# An antibody Fv at the surface of an arthropod FERM domain-containing protein

The target is an arthropod FERM domain-containing protein, possibly a single domain of it: MSPEESKVNFLKVIFKWATFGSAFFEVKQTTDPNFPEELLIAINKHGVSLIDPSSKDILVTHPFTRISNWSSGNTYFHMTIGNLVRGNKLLCETPLGYKMDDLLTSYISLMLSNMNKQRTIRVKQ

The starting binder is an antibody Fv, numbered sequentially along each chain: VH: QVQLQQSGTELKKPGASVKISCKATGYTYKNNWFEWIKQRPGHGLEWIGEIYIDYGYINYNENFKGKATFTANTSSNTVYMQLSSLTSEDSAVYYCARPGPRIRLGYWGQGTLVTVSA VL: DIVMTQSQKFMSTSVGDRVSVTCKASQNVFKLLAWYQEKPGQSPKTLIYSASSRHSGVPDRFTGSASGTDFTLTITNVQSEDLAEYFCQQQLETPYTFGGGTKLEIK

The two are predicted to dock like this:
């Protein structure tokens, strides 16, 4: 699904689709000023969505191909969006950093596996 | 009251360098980004880059890589931008800015005029 | 880099009018777009963040809206103090590029 959404009705449909089957994480962050300090993060097969928890607006959805780095600890989850060096850094305070890391790692691994299968099929055809 | 105080007007010859400072006072939002913006007459605004003081993350606009260099003094909430190998195209007003909540360029410095002429 | 295009470089209007300043992004930037006002002799200031949210102290007559990659700053009941240059900026990814600006002249 293209993230090119331009109408209120289309956004309502895309919100439900974008969050279907998501794990949701309430985090705190101050590293990206474009987003509220209390931020809702949804992780699903489509990517990572940053959501305003008060309005439930999806502010951005990053496909996994745009996530260049991530790390976690007991009190945090960190990711870089875009270029590995110049990309936007998001440092989140959360007790669930390892769970976010495991889930993101799982989805990215699945994405890479599916891309390899598709490439193999195309070569044989 | 939040204030971003920039260093004063600079008159330079081609080939020289200049170092512009920006000091934040009264800033209470928990965000360590400083942003740099260039404004040439007739050319609008151009994002130069940003530095996150404490961690030292730096992002440059590719157009300014090698031209601009950011440094910081974290203890004084002061950042610096050095412009090297000045040409007439570097003549501009340079702004620093800092975020407010939800607003990346929430607070702006007064601007520093740099004039490069033979 | 994401290119932000403000196709109208100069606009002229009268007090009391409604005017719209447009900005087009070269790709989807979601709601991560800001509008700035730069009055003569002053530093720029933010009017709109997140495409449609007014910054504190900005009058109701300033409204931001979006349709896909097309963004609009609408000023209703234009006042003489609205004489300024208006810039859009995408804030999705670095470099955080600006539009070329639109100078609004008030007759």
């Amino acid at each position: 699904m293209s993230p090119e959404e331009s109408k209120v009705n289309f956004l309502k449909v895309i919100f439900k689709w974008a969050t279907f089957g998501s794990a949701f994480f309430e985090v705190k962050q101050t590293t990206d000023p474009n987003f509220p300090e209390e931020l809702l993060i949804a992780i699903n097969k489509h990517g990572v969505s940053l959501i305003d928890p008060s309005s439930k607006d999806i502010l951005v959805t990053h496909p996994f191909t745009r996530i260049s780095n991530w790390s976690s600890g007991n009190t945090y989850f960190h990711m870089t969006i875009g270029n590995l060096v110049r990309g936007n850094k998001l440092l989140c305070e959360t007790p669930l950093g390892y769970k976010m890391d495991d889930l993101l790692t799982s989805y990215i691994s699945l994405m890479l596996s599916n891309m390899n299968k598709q490439r193999t099929i195309r070569v044989k055809q | 009251q939040v204030q971003l105080q920039q260093s004063g007007t600079e008159l330079k010859k081609p080939g020289a360098s200049v170092k512009i400072s920006c000091k934040a006072t009264g800033y209470t939002y928990k965000n360590n980004w400083f942003e740099w913006i260039k404004q040439r007459p007739g050319h609008g605004l151009e994002w130069i880059g940003e530095i996150y003081i404490d961690y030292g993350y730096i992002n440059y606009n590719e157009n300014f890589k090698g031209k601009a260099t950011f440094t910081a003094n974290t203890s004084s909430n002061t950042v610096y931008m050095q412009l090297s190998s000045l040409t007439s195209e570097d003549s501009a007003v340079y702004y620093c800015a800092r975020p407010g909540p939800r607003i990346r360029l929430g607070y702006w410095g007064q601007g520093t005029l740099v004039t490069v002429s033979a | 880099d994401i290119v932000m295009t403000q196709s109208q470089k100069f606009m002229s209007t009268s007090v009391g009018d409604r005017v719209s300043v447009t900005c087009k992004a070269s790709q989807n930037v979601f709601k991560l777009l800001a509008w700035y006002q730069e009055k003569p002799g002053q530093s720029p200031k933010t009017l709109i963040y997140s495409a449609s949210s007014r910054h504190s102290g900005v009058p109701d007559r300033f409204t931001g809206s979006a349709s896909g990659t097309d963004f609009t700053l609408t000023i209703t009941n234009v006042q003489s103090e609205d004489l300024a240059e208006y810039f859009c900026q995408q804030q999705l990814e670095t470099p955080y590029t600006f539009g070329g600006g639109t100078k609004l002249e008030i007759k």

The site comprises a target loop from Thr30 to Pro36, a strand from Leu59 to His62, helical Arg66, and a loop and strand from Val85 to Leu91, with a few neighbours. All structures and effects on binding are computed, not measured. Each variant is compared with its parent, the best design up to that point.

## The light-chain edge

If we introduce light Phe30Tyr + Glu93Asp, the prediction is tighter binding. In CDR-L1, Tyr30 still rests against target Val60 and replaces packing on target Thr61 with a hydrogen bond to its backbone. In CDR-L3, the shorter Asp93 preserves the salt bridge to target Arg66. Light Leu32 and Gln91 lose their packing against target Val60 and Asn34, respectively. The new hydrogen bond may help, but neither change is isolated. Both pass into the new parent.

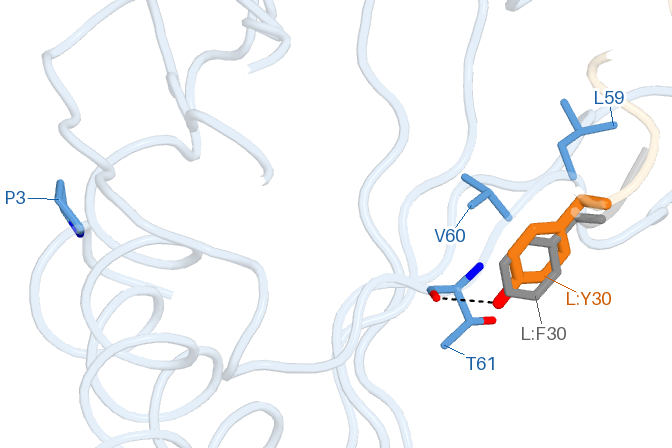
Light Phe30Tyr near target Leu59, Val60 and Thr61, with the old side chain gray, the new one orange and target residues blue. Only one of the repeated predictions is pictured each time, with dashes for its possible hydrogen bonds; a bond that most other predictions lack is treated as absent in the text.

Light Leu32Tyr is expected to weaken the complex greatly. Both side chains lie against target Asn34 and Phe35, so the contacts do not explain the loss. The larger, stiffer ring may fit poorly here, and leucine stays.

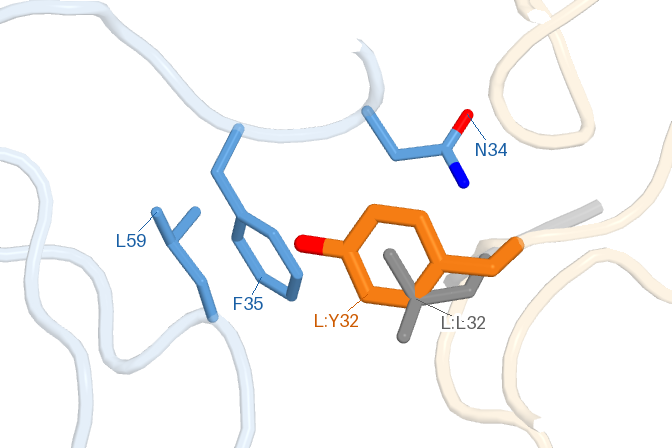
Light Leu32Tyr beside target Asn34, Phe35 and Leu59.

## Heavy-chain contacts around target Pro33

The heavy Arg104Gln variant is predicted to bind far less avidly than the parent. This CDR-H3 arginine forms a salt bridge with target Asp32 and leans on target Pro33. With glutamine, which is shorter and neutral, no reliable bound arrangement emerges. The charge pair is plausibly important, and arginine is retained.

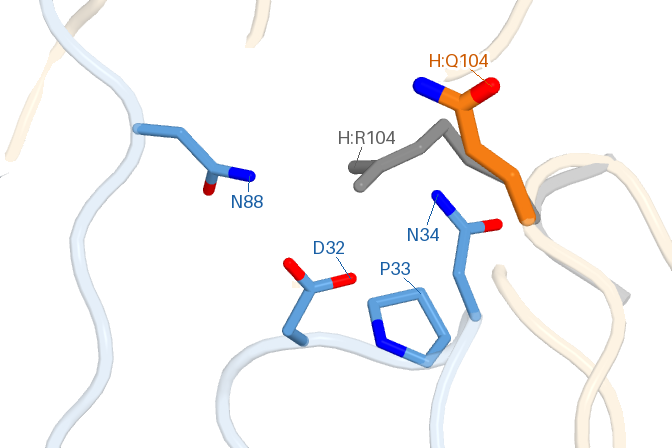
Heavy Arg104Gln, laid onto the earlier design's pose, with target Asp32, Pro33, Asn34 and Asn88.

The modelled effect of heavy Trp33Tyr is reduced target engagement. The CDR-H1 tryptophan hydrogen-bonds to the backbone of target Thr31, whereas tyrosine instead touches target Pro33. Heavy Tyr57 and Asn59 gain hydrogen bonds to the target Arg86 backbone, and heavy Lys30 gains packing against target Thr30. These apparently do not compensate for the indole's well-placed donor, so Trp33 remains.

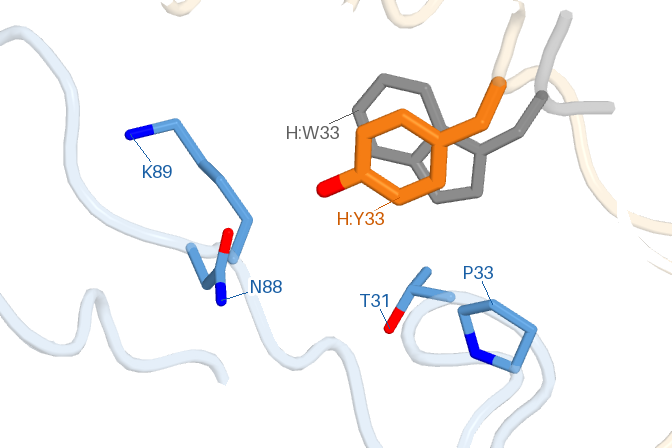
Heavy Trp33Tyr among target Thr31, Pro33, Asn88 and Lys89.

## The heavy-chain flank

All told, the heavy Tyr57Trp variant is predicted to bind more strongly. In CDR-H2, tyrosine contacts target Lys89, while tryptophan also reaches target Thr31. The broader ring probably covers more surface, joining the target's loop and strand. This variant becomes the parent.

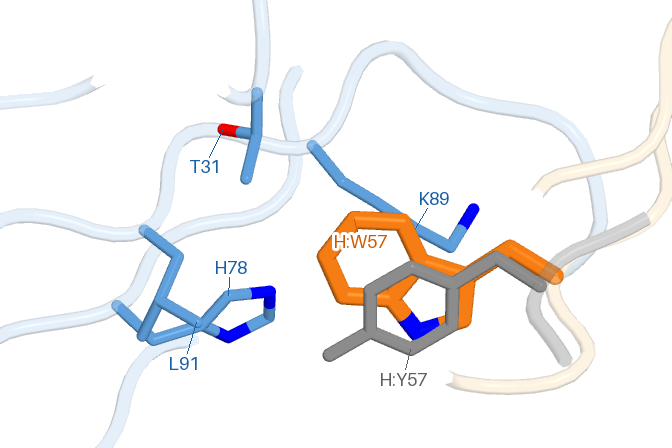
Heavy Tyr57Trp with target Thr31, His78, Lys89 and Leu91.

Against this parent, heavy Lys30Arg is computed to be about equivalent. The CDR-H1 residue keeps its backbone hydrogen bond to target Thr30 and adds salt bridges to target Glu37 and Glu93. Such pairs may repay little more than the cost of displacing water. The change is not adopted.

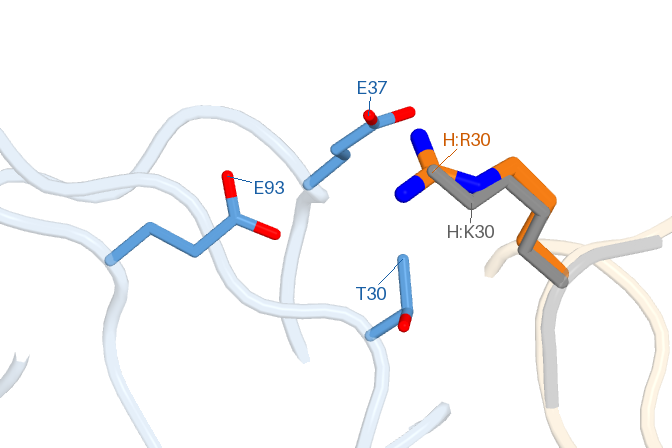
Heavy Lys30Arg near target Thr30, Glu37 and Glu93.

If we introduce heavy Trp57Leu, the expected result is looser binding. Leucine touches target Lys89 but no longer Thr31, and heavy Tyr55 loses contact with target Leu91. Hydrophobicity without the ring's breadth seems insufficient, and tryptophan stays.

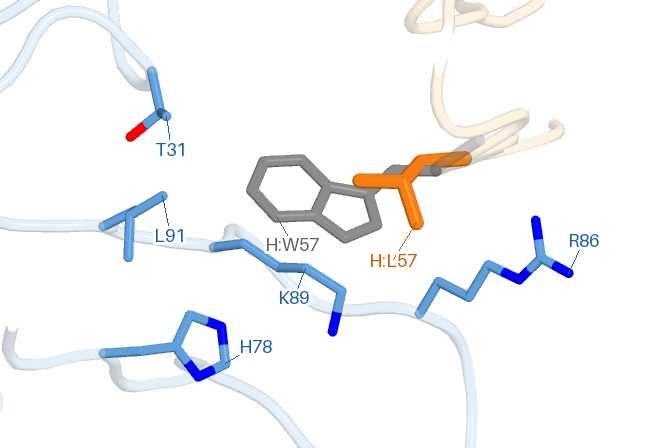
Heavy Trp57Leu with target Thr31, His78, Arg86, Lys89 and Leu91.

## Along the target loop from Thr31 to Pro36

Heavy Arg102Gly + Arg104Tyr is expected to weaken the complex severely. In the parent, heavy Arg102 hydrogen-bonds to the backbone of target Pro33 and Asn34, lies against Phe35 and Pro36, and pairs with Asp52. Heavy Arg104 pairs with target Asp32. Without these CDR-H3 charges, the binder cannot be placed with confidence. This variant cannot apportion the loss, and neither change is kept.

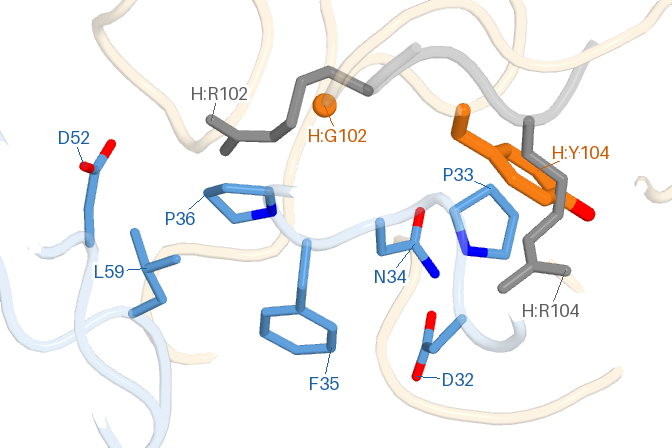
Heavy Arg102Gly + Arg104Tyr with target Asp32 through Pro36, Asp52 and Leu59.

The heavy Tyr52Phe variant is expected to bind about as well as the parent. Either CDR-H2 ring sits against target Thr31, suggesting that the hydroxyl adds little. The parent keeps tyrosine.

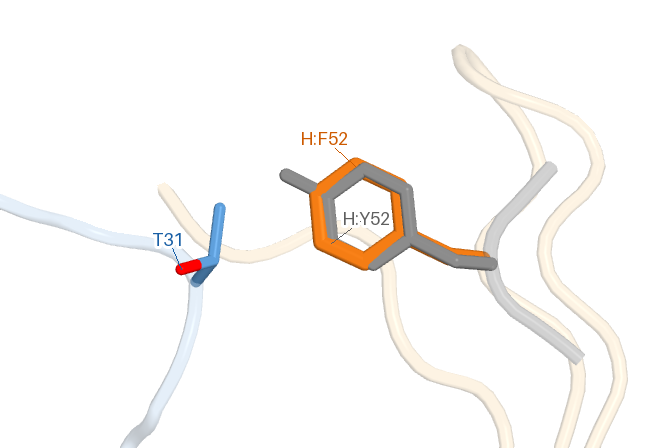
Heavy Tyr52Phe beside target Thr31.

The predicted effect of heavy Arg104Tyr alone is a steep fall in engagement. Again no dependable pose appears, so this change suffices for a loss like that of the double variant. Neither tyrosine nor glutamine can offer target Asp32 a positive charge, a likely common cause. Arg104 stays.

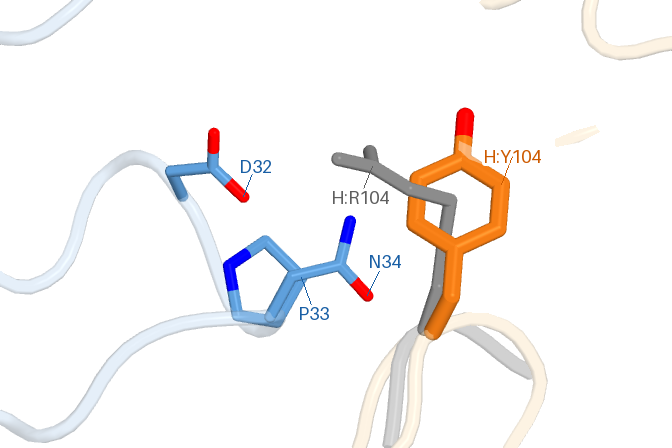
Heavy Arg104Tyr near target Asp32, Pro33 and Asn34.

## CDR-H2 and CDR-L1

Taken together, heavy Trp57Tyr + light Tyr30Arg is predicted to bind much more weakly. Heavy Tyr57 retains target Lys89 but gives up Thr31. Light Arg30 still touches target Val60, but loses the bond to the Thr61 backbone and brings a positive charge near target Arg66. Light Leu92 gains contact with Arg66, while it and light Tyr96 lose their hydrogen bonds to target Asn88. The heavy change reverses an earlier gain, and repulsion may add to the cost, although light Arg30 is not tested alone. Both changes are discarded.

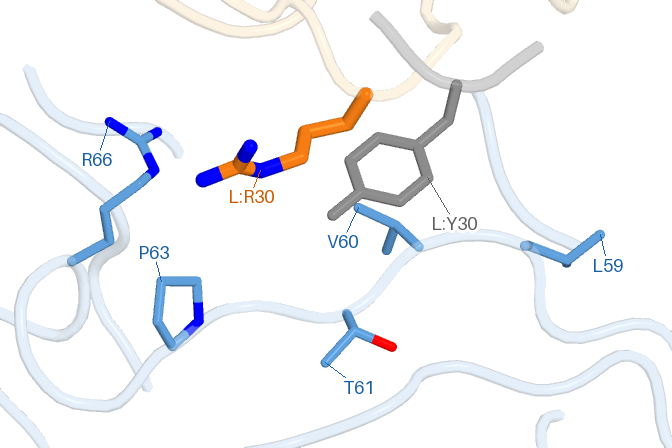
Light Tyr30Arg with target Leu59, Val60, Thr61, Pro63 and Arg66.

Relative to the parent, heavy Ile58Leu is computed to make little difference. Isoleucine only grazes target Val85, and leucine makes no persistent contact. The position appears peripheral, and isoleucine remains.

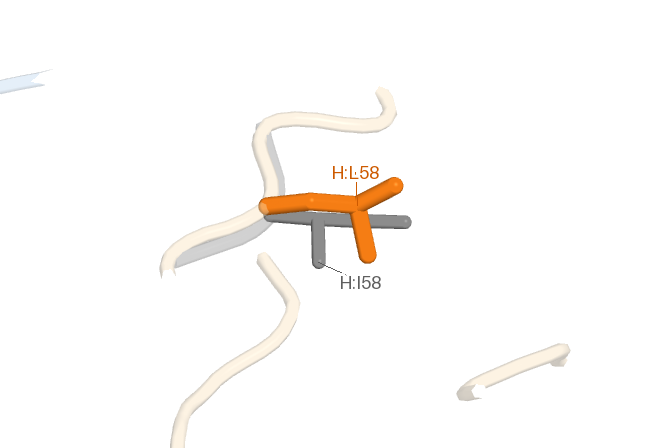
Heavy Ile58Leu, with no target residue close enough to be drawn.

If we introduce heavy Asn59Gly, the modelled result is tighter binding. Asparagine rests against target Arg86, which glycine scarcely reaches. Elsewhere, light Thr94 gains packing against Arg86, heavy Trp33 against target Lys89, and heavy Arg102 against target Asn34, although light Leu92 loses its backbone hydrogen bond to target Asn88. Removing the side chain may let neighbouring residues settle closer. This variant becomes the parent.

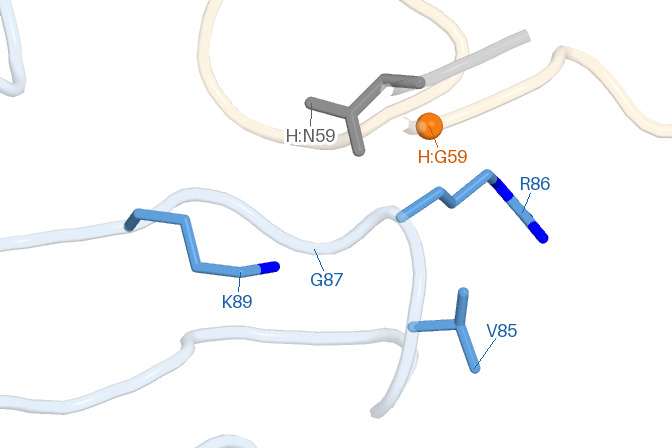
Heavy Asn59Gly near target Val85, Arg86, Gly87 and Lys89.

Heavy Trp57Met is expected to weaken the complex markedly. Tryptophan now spans target Thr31, Lys89 and Leu91, of which methionine retains only Lys89. Also lost are the hydrogen bonds from heavy Lys30 to target Thr30 and light Thr94 to target Arg86, and heavy Trp33's contact with Lys89. As with leucine and tyrosine, a smaller side chain seems unable to bridge the patch. Trp57 stays.

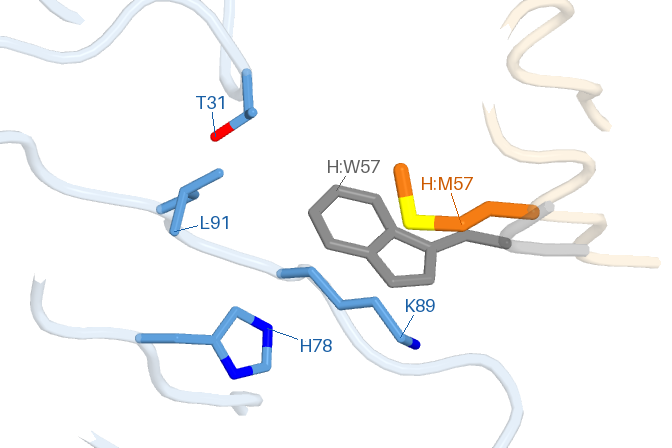
Heavy Trp57Met with target Thr31, His78, Lys89 and Leu91.

## CDR-H3

The heavy Arg102Leu variant is predicted to bind less avidly than the parent. Leucine preserves the backbone hydrogen bond with target Pro33 and the packing against Phe35 and Pro36, but neither touches Asn34 nor bonds to its backbone. Heavy Arg104 gains a hydrogen bond to Asn34, light Gln91 swaps its backbone bond to that residue for a side-chain one, and light Leu92 regains target Asn88. Heavy Lys30 and Trp33 lose their contacts with target Thr30 and Lys89, respectively. The Asp52 salt bridge is already absent from this parent, so arginine's advantage may lie in its reach and hydrogen bonding. It is retained.

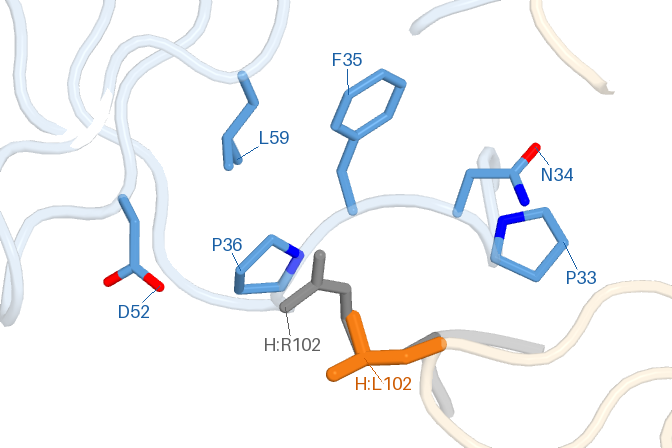
Heavy Arg102Leu with target Pro33 through Pro36, Asp52 and Leu59.

## The interface as a whole

The best design carries heavy Tyr57Trp + Asn59Gly and light Phe30Tyr + Glu93Asp. Its interface is modelled with confidence, and it is predicted to bind far better than the starting Fv.

Its sequence is: VH: QVQLQQSGTELKKPGASVKISCKATGYTYKNNWFEWIKQRPGHGLEWIGEIYIDYGWIGYNENFKGKATFTANTSSNTVYMQLSSLTSEDSAVYYCARPGPRIRLGYWGQGTLVTVSA VL: DIVMTQSQKFMSTSVGDRVSVTCKASQNVYKLLAWYQEKPGQSPKTLIYSASSRHSGVPDRFTGSASGTDFTLTITNVQSEDLAEYFCQQQLDTPYTFGGGTKLEIK

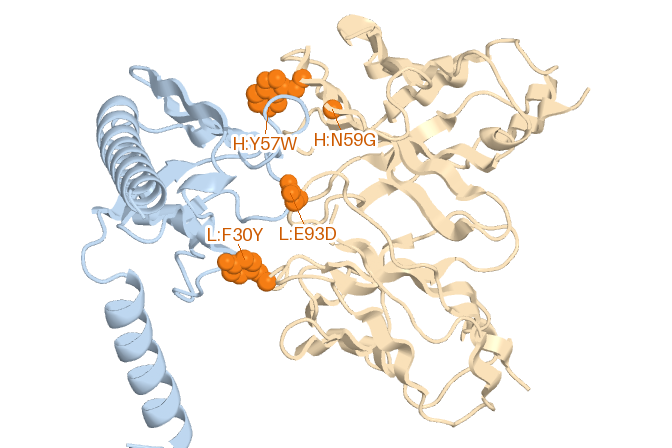
The final complex, with the target pale blue, the binder pale orange and side chains that differ from the start as orange spheres.

The predictions favor a firm hold on the target loop from Thr30 to Pro36: arginine at heavy 104 for Asp32, arginine at heavy 102 along Pro33 to Pro36, and tryptophan at heavy 33 for the Thr31 backbone. They favor a broad tryptophan ring at heavy 57, across target Thr31, Lys89 and Leu91, and glycine at heavy 59 beside target Arg86. On the light chain they favor leucine at 32 and, as a pair, tyrosine at 30 for target Val60 and Thr61 with aspartate at 93 for target Arg66.

Conservative changes at heavy 30, 52 and 58 appear neutral. The changes to avoid are uncharged replacements for either CDR-H3 arginine, smaller side chains at heavy 33 or 57, a bulky ring at light 32 and, less certainly, a positive charge at light 30.